Interviewer: The target is ketopantoate hydroxymethyltransferase from Paenibacillus, possibly just one domain of it: MITSAFKNELAEYTAGRITKVSLNSGAYVITAFTVKQVDNGTVTLNYLIPLGAVATVNRVEVKSSTVTISDHPVSIPIATDTLIVQVISVEE

The starting nanobody is: QVQLVESGGGLVQAGGSLRLSCAASGFTFSSNIMWWYRQAPGKEREWVAAIVADGSQTWYADSVKGRFTISRDNAKNTVYLQMNSLKPEDTAVYYCNVDVQRGPDDADNYWGQGTQVTVSA

The two are predicted to dock like this:
Amino acid sequence: MITSAFKNELAEYTAGRITKVSLNSGAYVITAFTVKQVDNGTVTLNYLIPLGAVATVNRVEVKSSTVTISDHPVSIPIATDTLIVQVISVEE
Amino acid sequence: QVQLVESGGGLVQAGGSLRLSCAASGFTFSSNIMWWYRQAPGKEREWVAAIVADGSQTWYADSVKGRFTISRDNAKNTVYLQMNSLKPEDTAVYYCNVDVQRGPDDADNYWGQGTQVTVSA
């Protein structure tokens, strides 16, 4: 199985590939992050969604320049500028 | 086109203060979150502070909370970073930053050229 040390190396690679977060299939795009760091084989990604970007976030895609890294349906109403904390784990 | 120009950096003794400015043009400043980042020698660029479009909410990295204050003047298209109680570990090039939406799944991220802050012991 994949060792903890190698999981952390994969997480570092993943963090280095992330260039943007796309909300609602591209309706709003975030490229500025308050946190992008790796701890214990996971990537923590924090970003702000401004009021008015979308009324409700229904899809979050984390992307590199070439591929979608993660893709999740959600239901997050945006009634004020909102801080999102997102954790991405590399799993076997 | 979009320009971000930082100023106000310099050499300062530990415990001192500096105020950075970032003059912005080429986009609707009053509609965008503005950001400060910094990059110390040999380290990755790290986020420092953010301020929402109307200035009503601010966020700070833990390492600078209580010492740094971000503000903006939408009439002057300028974002500021007041840095107090400076420490040698605050030594870095400081950058302002903005995301500008261009269309579906398309945004451009802009950085200024940076301003050097050096804090001596």
């Amino acid at each position: 199985m994949i060792t903890s040390a190698f999981k952390n190396e994969l997480a570092e690679y993943t963090a280095g590939r992330i260039t943007k977060v796309s909300l609602n299939s591209g309706a709003y795009v975030i490229t500025a992050f308050t946190v992008k760091q790796v701890d214990n084989g996971t990537v923590t990604l924090n970003y702000l969604i401004p009021l008015g970007a979308v009324a409700t976030v229904n899809r979050v895609e984390v992307k590199s320049s070439t591929v979608t890294i993660s893709d999740h349906p959600v239901s997050i109403p945006i009634a004020t500028d909102t801080l999102i904390v997102q954790v991405i784990s590399v799993e076997e | 086109q979009v320009q971000l120009v930082e100023s106000g950096g310099g050499l300062v003794q530990a415990g001192g203060s500096l105020r950075l400015s970032c003059a912005a043009s080429g986009f609707t400043f009053s509609s965008n979150i503005m950001w400060w980042y910094r990059q110390a020698p040999g380290k990755e660029r790290e986020w420092v502070a953010a301020i929402v479009a109307d200035g009503s909410q601010t966020w700070y990295a833990d390492s600078v909370k209580g010492r740094f204050t971000i503000s903006r003047d939408n009439a002057k298209n300028t974002v500021y970073l007041q840095m107090n109680s400076l420490k040698p570990e605050d030594t870095a090039v400081y950058y302002c930053n903005v995301d500008v939406q261009r269309g579906p799944d398309d945004a451009d991220n802009y950085w200024g050229q940076g301003t050097q802050v050096t804090v001596s012991a």

Designer: Every structure and outcome here is a computed prediction, with no assay behind it.

Interviewer: Numbering sequentially along each chain, the first candidate changes the binder's CDR3: aspartate 99 to glycine, glutamine 101 to histidine, alanine 107 to leucine and asparagine 109 to serine. What happens?

Designer: The set is predicted to be harmful, so the start remains the baseline. Neither design docks convincingly, which leaves no contacts to explain the difference.

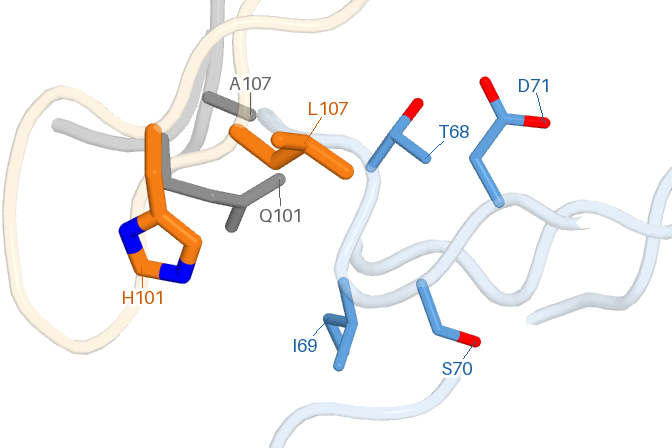
Alanine 107 to leucine and glutamine 101 to histidine near target Thr68 to Asp71, with the old binder laid onto the new pose, old side chains gray, new ones orange and target residues blue. Only one of the repeated predictions is pictured each time, with dashes for its possible hydrogen bonds; the text counts only contacts that most of the models share.

Interviewer: What about aspartate 99 to tyrosine alone?

Designer: That is also predicted to be harmful. The binder's placement stays uncertain, so I can't say why.

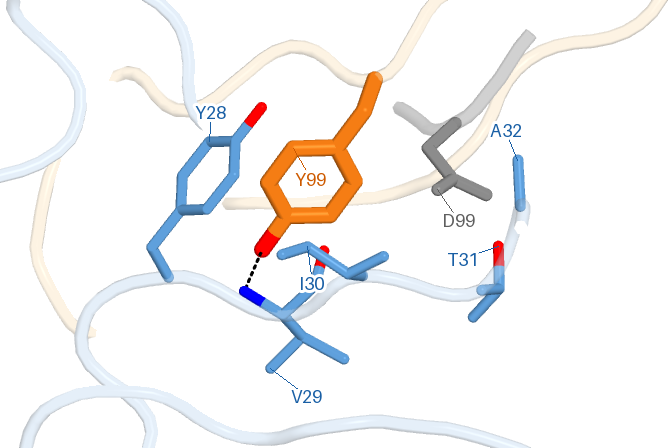
Aspartate 99 to tyrosine, with target Tyr28 to Ala32.

Interviewer: And aspartate 106 to serine, in the same loop?

Designer: It is predicted to be helpful and becomes the baseline. A credible pose appears, with Ser106 grazing target Val29. So light a contact explains little, but shedding a charge beside a hydrophobic residue may matter.

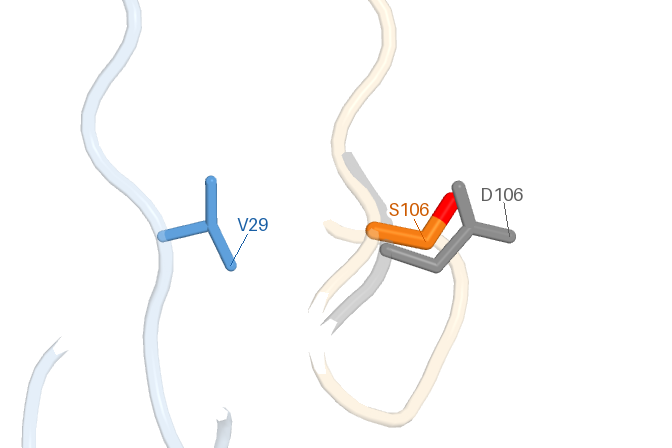
Aspartate 106 to serine, with target Val29.

Interviewer: How do aspartate 54 to glycine, in CDR2, and aspartate 99 to serine fare?

Designer: Together they are predicted to be very helpful, and both carry forward. Position 54 has no lasting contact either way. Ser99 keeps a hydrogen bond to target Thr31, giving up aspartate's packing there and its bonds to the Thr31 and Ala32 backbone. Binder Asn109 now bonds to the Thr31 backbone and Trp59 meets target Asp81, while binder Ile33 leaves target Leu48 and Gln57 loses its bond to target Thr80. This candidate can't divide the credit.

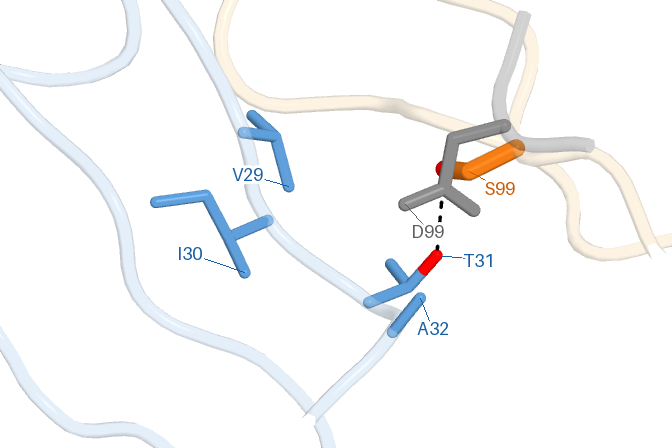
Aspartate 99 to serine, with target Val29 to Ala32.

Interviewer: Take isoleucine 33 to proline, proline 104 to leucine, aspartate 105 to threonine and asparagine 109 to glycine.

Designer: The combination is predicted to be very harmful, and the pose becomes unreliable. In the baseline, Ile33 in CDR1 rests on target Pro50, Pro104 brushes Gly26, Asp105 forms salt bridges with Lys20 and Lys63, and Asn109 holds Thr31. Several losses could be responsible.

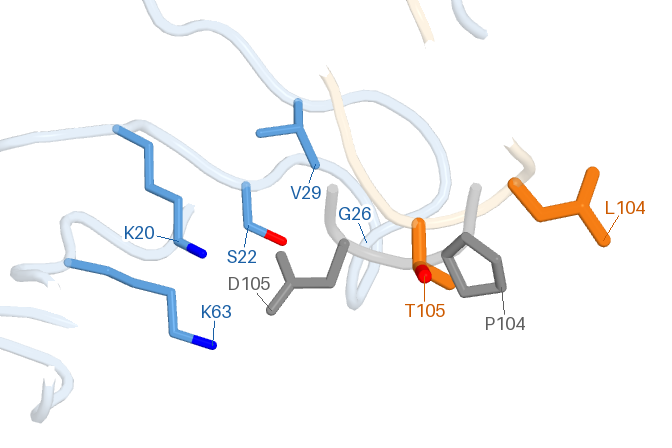
Aspartate 105 to threonine and proline 104 to leucine, with target Lys20, Ser22, Gly26 and Lys63.

Interviewer: What does glutamine 57 to serine do?

Designer: This CDR2 mutation is predicted to be helpful and joins the baseline. Glutamine only skims target Asp81, whereas serine sits against it and forms a hydrogen bond. The short hydroxyl side chain seems to suit that carboxylate.

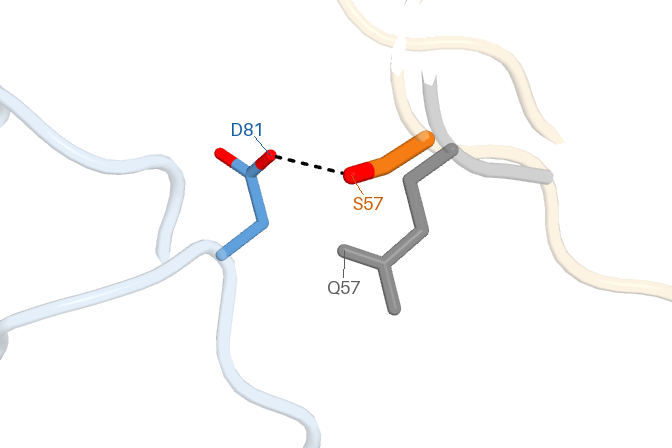
Glutamine 57 to serine, with target Asp81.

Interviewer: How about serine 99 to aspartate with proline 104 to lysine?

Designer: The pair is predicted to be harmful, so neither is kept. Asp99 regains its bonds to the target backbone and Lys104 lies closer against Gly26, but binder Asn109 no longer packs against Thr31.

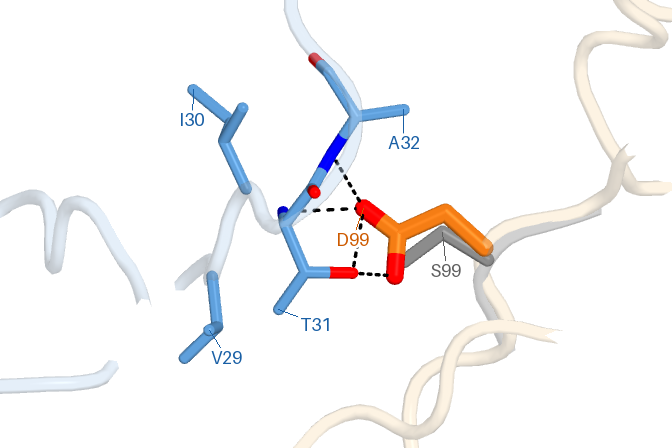
Serine 99 to aspartate, with target Val29 to Ala32.

Interviewer: And asparagine 97 to leucine with alanine 107 to isoleucine?

Designer: These CDR3 mutations are predicted to be strongly harmful. Leu97 just reaches target Ala32, as asparagine does. Ile107 extends alanine's contact with Val29 onto Thr31, and binder Asn109 loses its packing there. Crowding is plausible, though either mutation could be the cause.

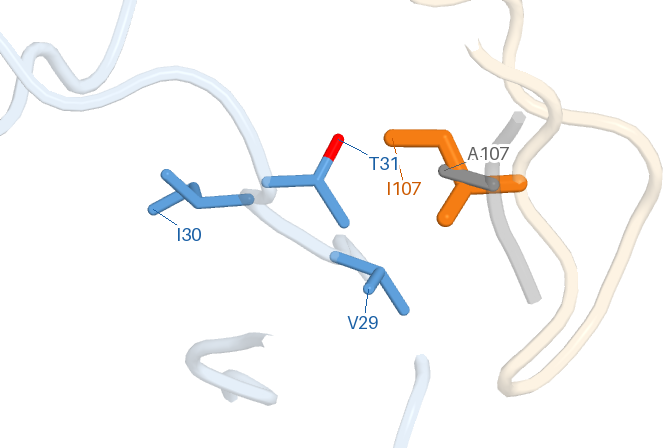
Alanine 107 to isoleucine, with target Val29 to Thr31.

Interviewer: What comes of isoleucine 33 to asparagine with glycine 103 to alanine?

Designer: They are predicted to be very harmful. Asn33 still meets target Pro50, but a polar amide may be a poor partner for that nonpolar ring. Ala103 loses glycine's faint contact with target Gly26 and might restrict the loop. I can't separate the effects.

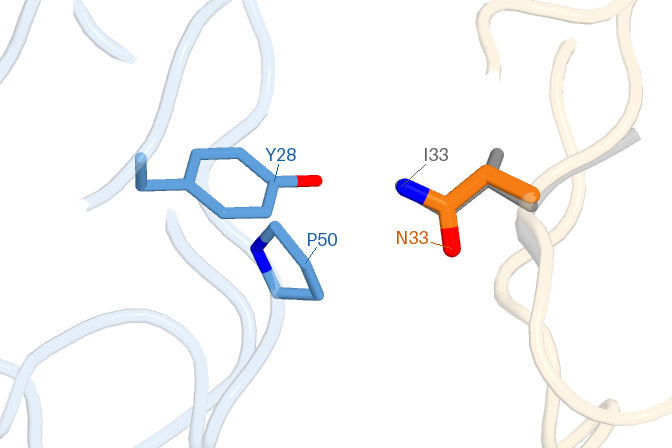
Isoleucine 33 to asparagine, with target Tyr28 and Pro50.

Interviewer: And isoleucine 33 to lysine by itself?

Designer: Alone, it is predicted to be very harmful, and no dependable pose remains. That suggests target Pro50 needs isoleucine's compact hydrophobic surface, which fits the proline and asparagine candidates too.

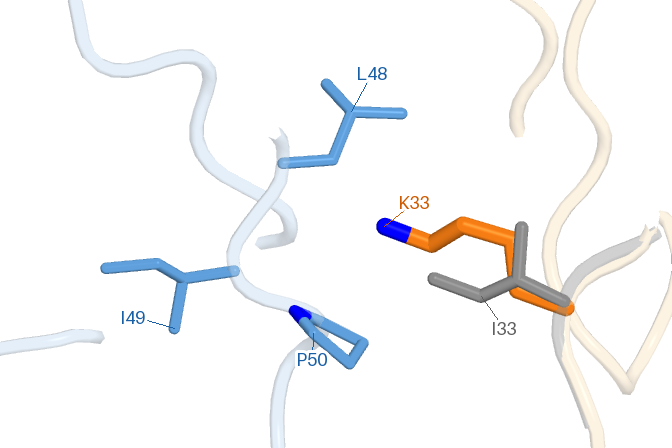
Isoleucine 33 to lysine, laid onto the earlier pose, with target Leu48 to Pro50.

Interviewer: What about serine 99 to aspartate on its own?

Designer: It is predicted to be harmful, so serine stays. Aspartate again adds bonds to the backbone of target Thr31 and Ala32, and again binder Asn109 loses its packing against Thr31. Those bonds may not repay the disturbance, or the cost of burying a charge.

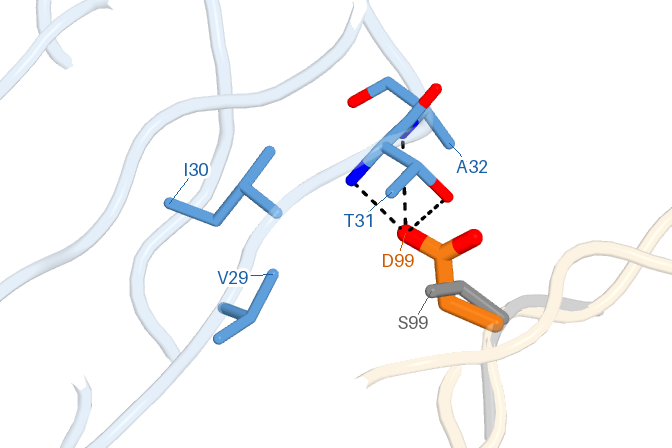
Serine 99 to aspartate, with target Val29 to Ala32.

Interviewer: How does aspartate 105 to methionine fare?

Designer: That one is predicted to be severely harmful. Methionine lies against target Ser25 and Gly26 and keeps the backbone bond to Gly26. It loses the salt bridges to Lys20 and Lys63 and the hydrogen bonds to Lys20 and Ser22. This positively charged patch appears to need a carboxylate.

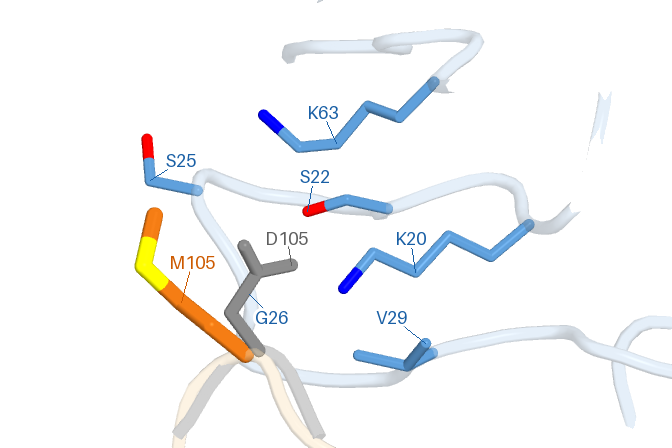
Aspartate 105 to methionine, with target Lys20, Ser22, Ser25, Gly26 and Lys63.

Interviewer: And serine 57 to aspartate?

Designer: It is predicted to be harmless, with no real gain, so the baseline stands. Contact with target Asp81 persists, but the hydrogen bond gives way to like charges close together. The contacts don't explain why that is tolerated.

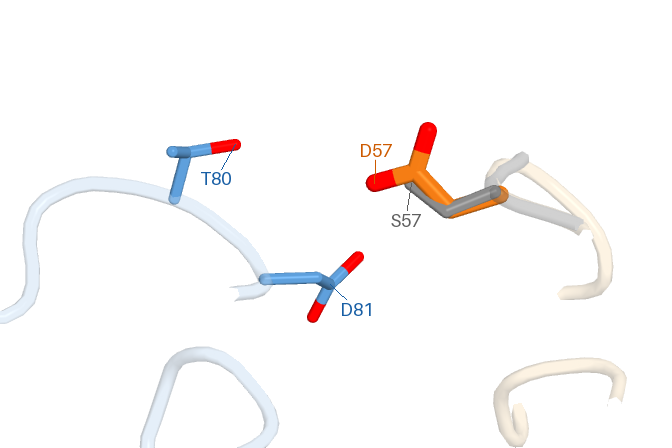
Serine 57 to aspartate, with target Thr80 and Asp81.

Interviewer: What about proline 104 to leucine alone?

Designer: This too is predicted to be harmless, and it isn't adopted. Leucine makes no stable contact, and binder Asp105 loses its backbone bond to target Gly26. Apparently neither that bond nor the proline is essential.

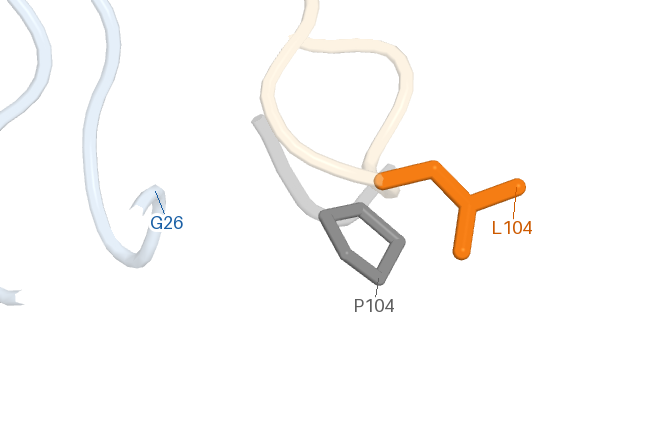
Proline 104 to leucine, with target Gly26.

Interviewer: Take tryptophan 35 to asparagine, alanine 50 to serine, glycine 55 to arginine and proline 104 to lysine.

Designer: The group is predicted to be helpful and forms the new baseline. In CDR1, Trp35 covers target Ala32, Thr34 and Leu48, while asparagine only grazes Ala32. In CDR2, position 50 brushes Leu48 either way, and Arg55 makes a salt bridge with target Asp81 where glycine offers nothing. Lys104 settles against Gly26. The salt bridge is an appealing explanation, but it isn't isolated.

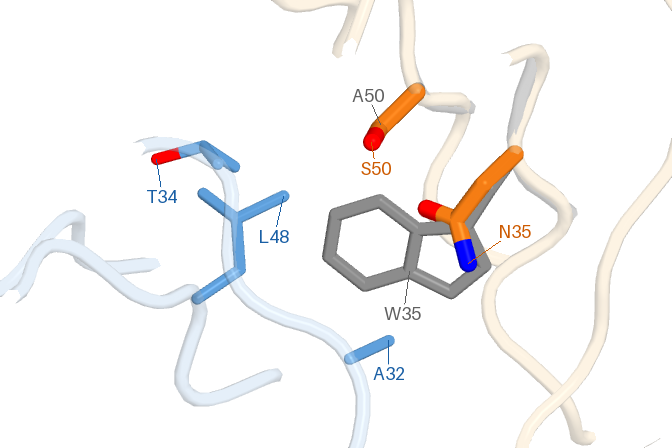
Tryptophan 35 to asparagine and alanine 50 to serine, with target Ala32, Thr34 and Leu48.

Interviewer: What of isoleucine 33 to tryptophan, serine 50 to arginine, serine 99 to arginine and aspartate 105 to glycine?

Designer: They are predicted to be very harmful, leaving no trustworthy pose. Bulky residues replace those facing target Pro50, Leu48 and Thr31, and the carboxylate serving Lys20 and Lys63 disappears. Any of these could contribute.

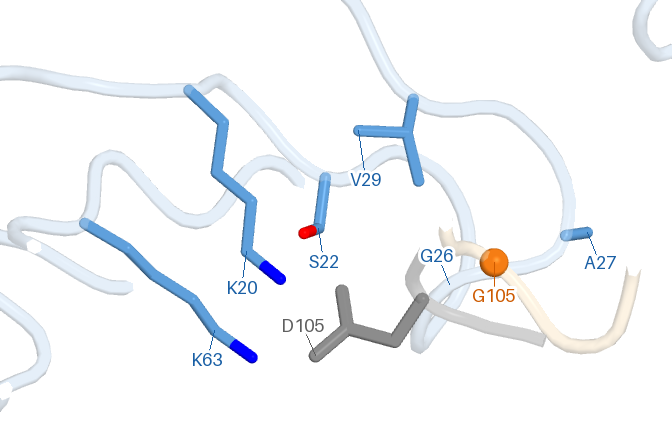
Aspartate 105 to glycine, laid onto the earlier pose, with target Lys20, Ser22, Gly26 and Lys63.

Interviewer: And asparagine 97 to tyrosine?

Designer: It is predicted to be strongly harmful. Tyrosine presses on target Ala32 and bonds to Thr31, while binder Asn109 shifts its hydrogen bond from the Thr31 backbone to the side chain. As with leucine here, extra bulk may upset that arrangement.

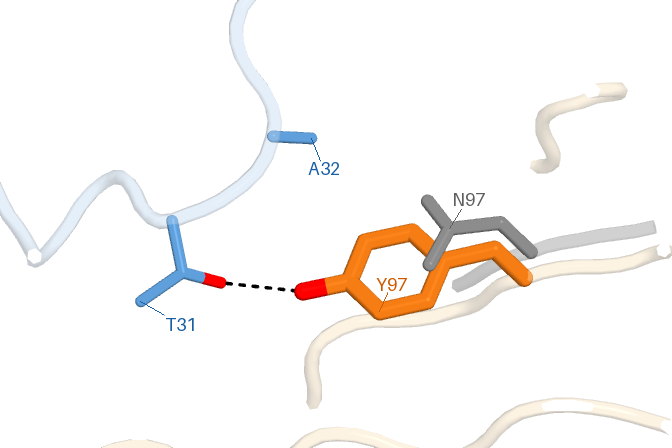
Asparagine 97 to tyrosine, with target Thr31 and Ala32.

Interviewer: What does valine 52 to arginine do?

Designer: This CDR2 mutation is predicted to be very harmful. Valine simply rests against target Asp81. Arginine adds a salt bridge there, contact with Pro50 and a bond to the Leu51 backbone, but binder Trp59 loses target Leu83. The long side chain may disrupt more than it contributes.

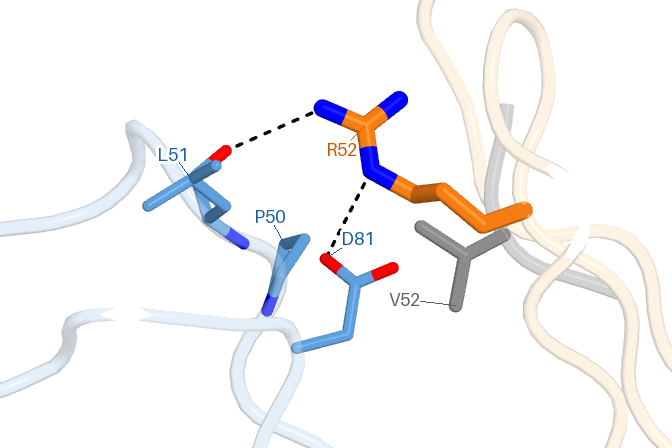
Valine 52 to arginine, with target Pro50, Leu51 and Asp81.

Interviewer: And glutamine 101 to valine?

Designer: The swap is predicted to be very harmful. Both residues lie against target Tyr28, but only glutamine hydrogen-bonds to the Val29 backbone, so that bond probably matters.

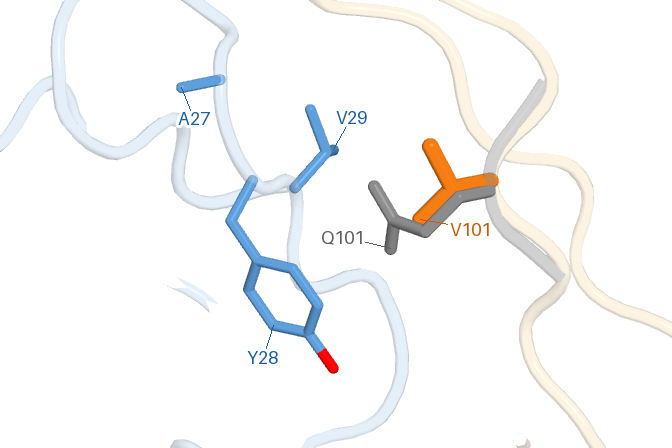
Glutamine 101 to valine, with target Ala27 to Val29.

Interviewer: Which design comes out best overall?

Designer: The baseline with Asn35, Ser50, Gly54, Arg55, Ser57, Ser99, Lys104 and Ser106. It has a confident modelled interface and is predicted to be far better than the start: QVQLVESGGGLVQAGGSLRLSCAASGFTFSSNIMNWYRQAPGKEREWVASIVAGRSSTWYADSVKGRFTISRDNAKNTVYLQMNSLKPEDTAVYYCNVSVQRGKDSADNYWGQGTQVTVSA

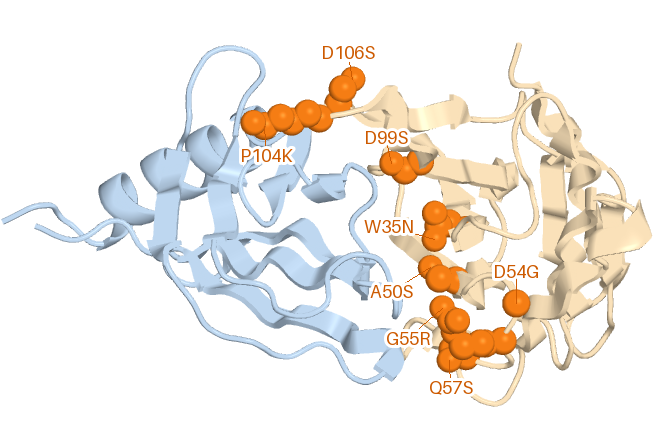
The final complex, target pale blue and binder pale orange, with side chains that differ from the start as orange spheres.

Interviewer: What does this target want from a binder?

Designer: In CDR3, the predictions favor a carboxylate at 105 for target Lys20 and Lys63, glutamine at 101 for the Val29 backbone, and small, neutral Ser99 beside Asn109 at Thr31. They also favor compact, hydrophobic Ile33 against target Pro50. Around target Asp81 they favor a small Val52, with Ser57, Arg55 and Trp59 alongside, though 57 tolerates aspartate and the last two are never changed alone. Framework Tyr37 and Trp47 meet target Phe33 and Thr34, and position 104 is permissive.

The predictions argue against aspartate at 99 or 106, lysine at 33, and bulk at 52, 97 and possibly 107. Extra contacts tend not to pay when a neighboring binder residue loses its own.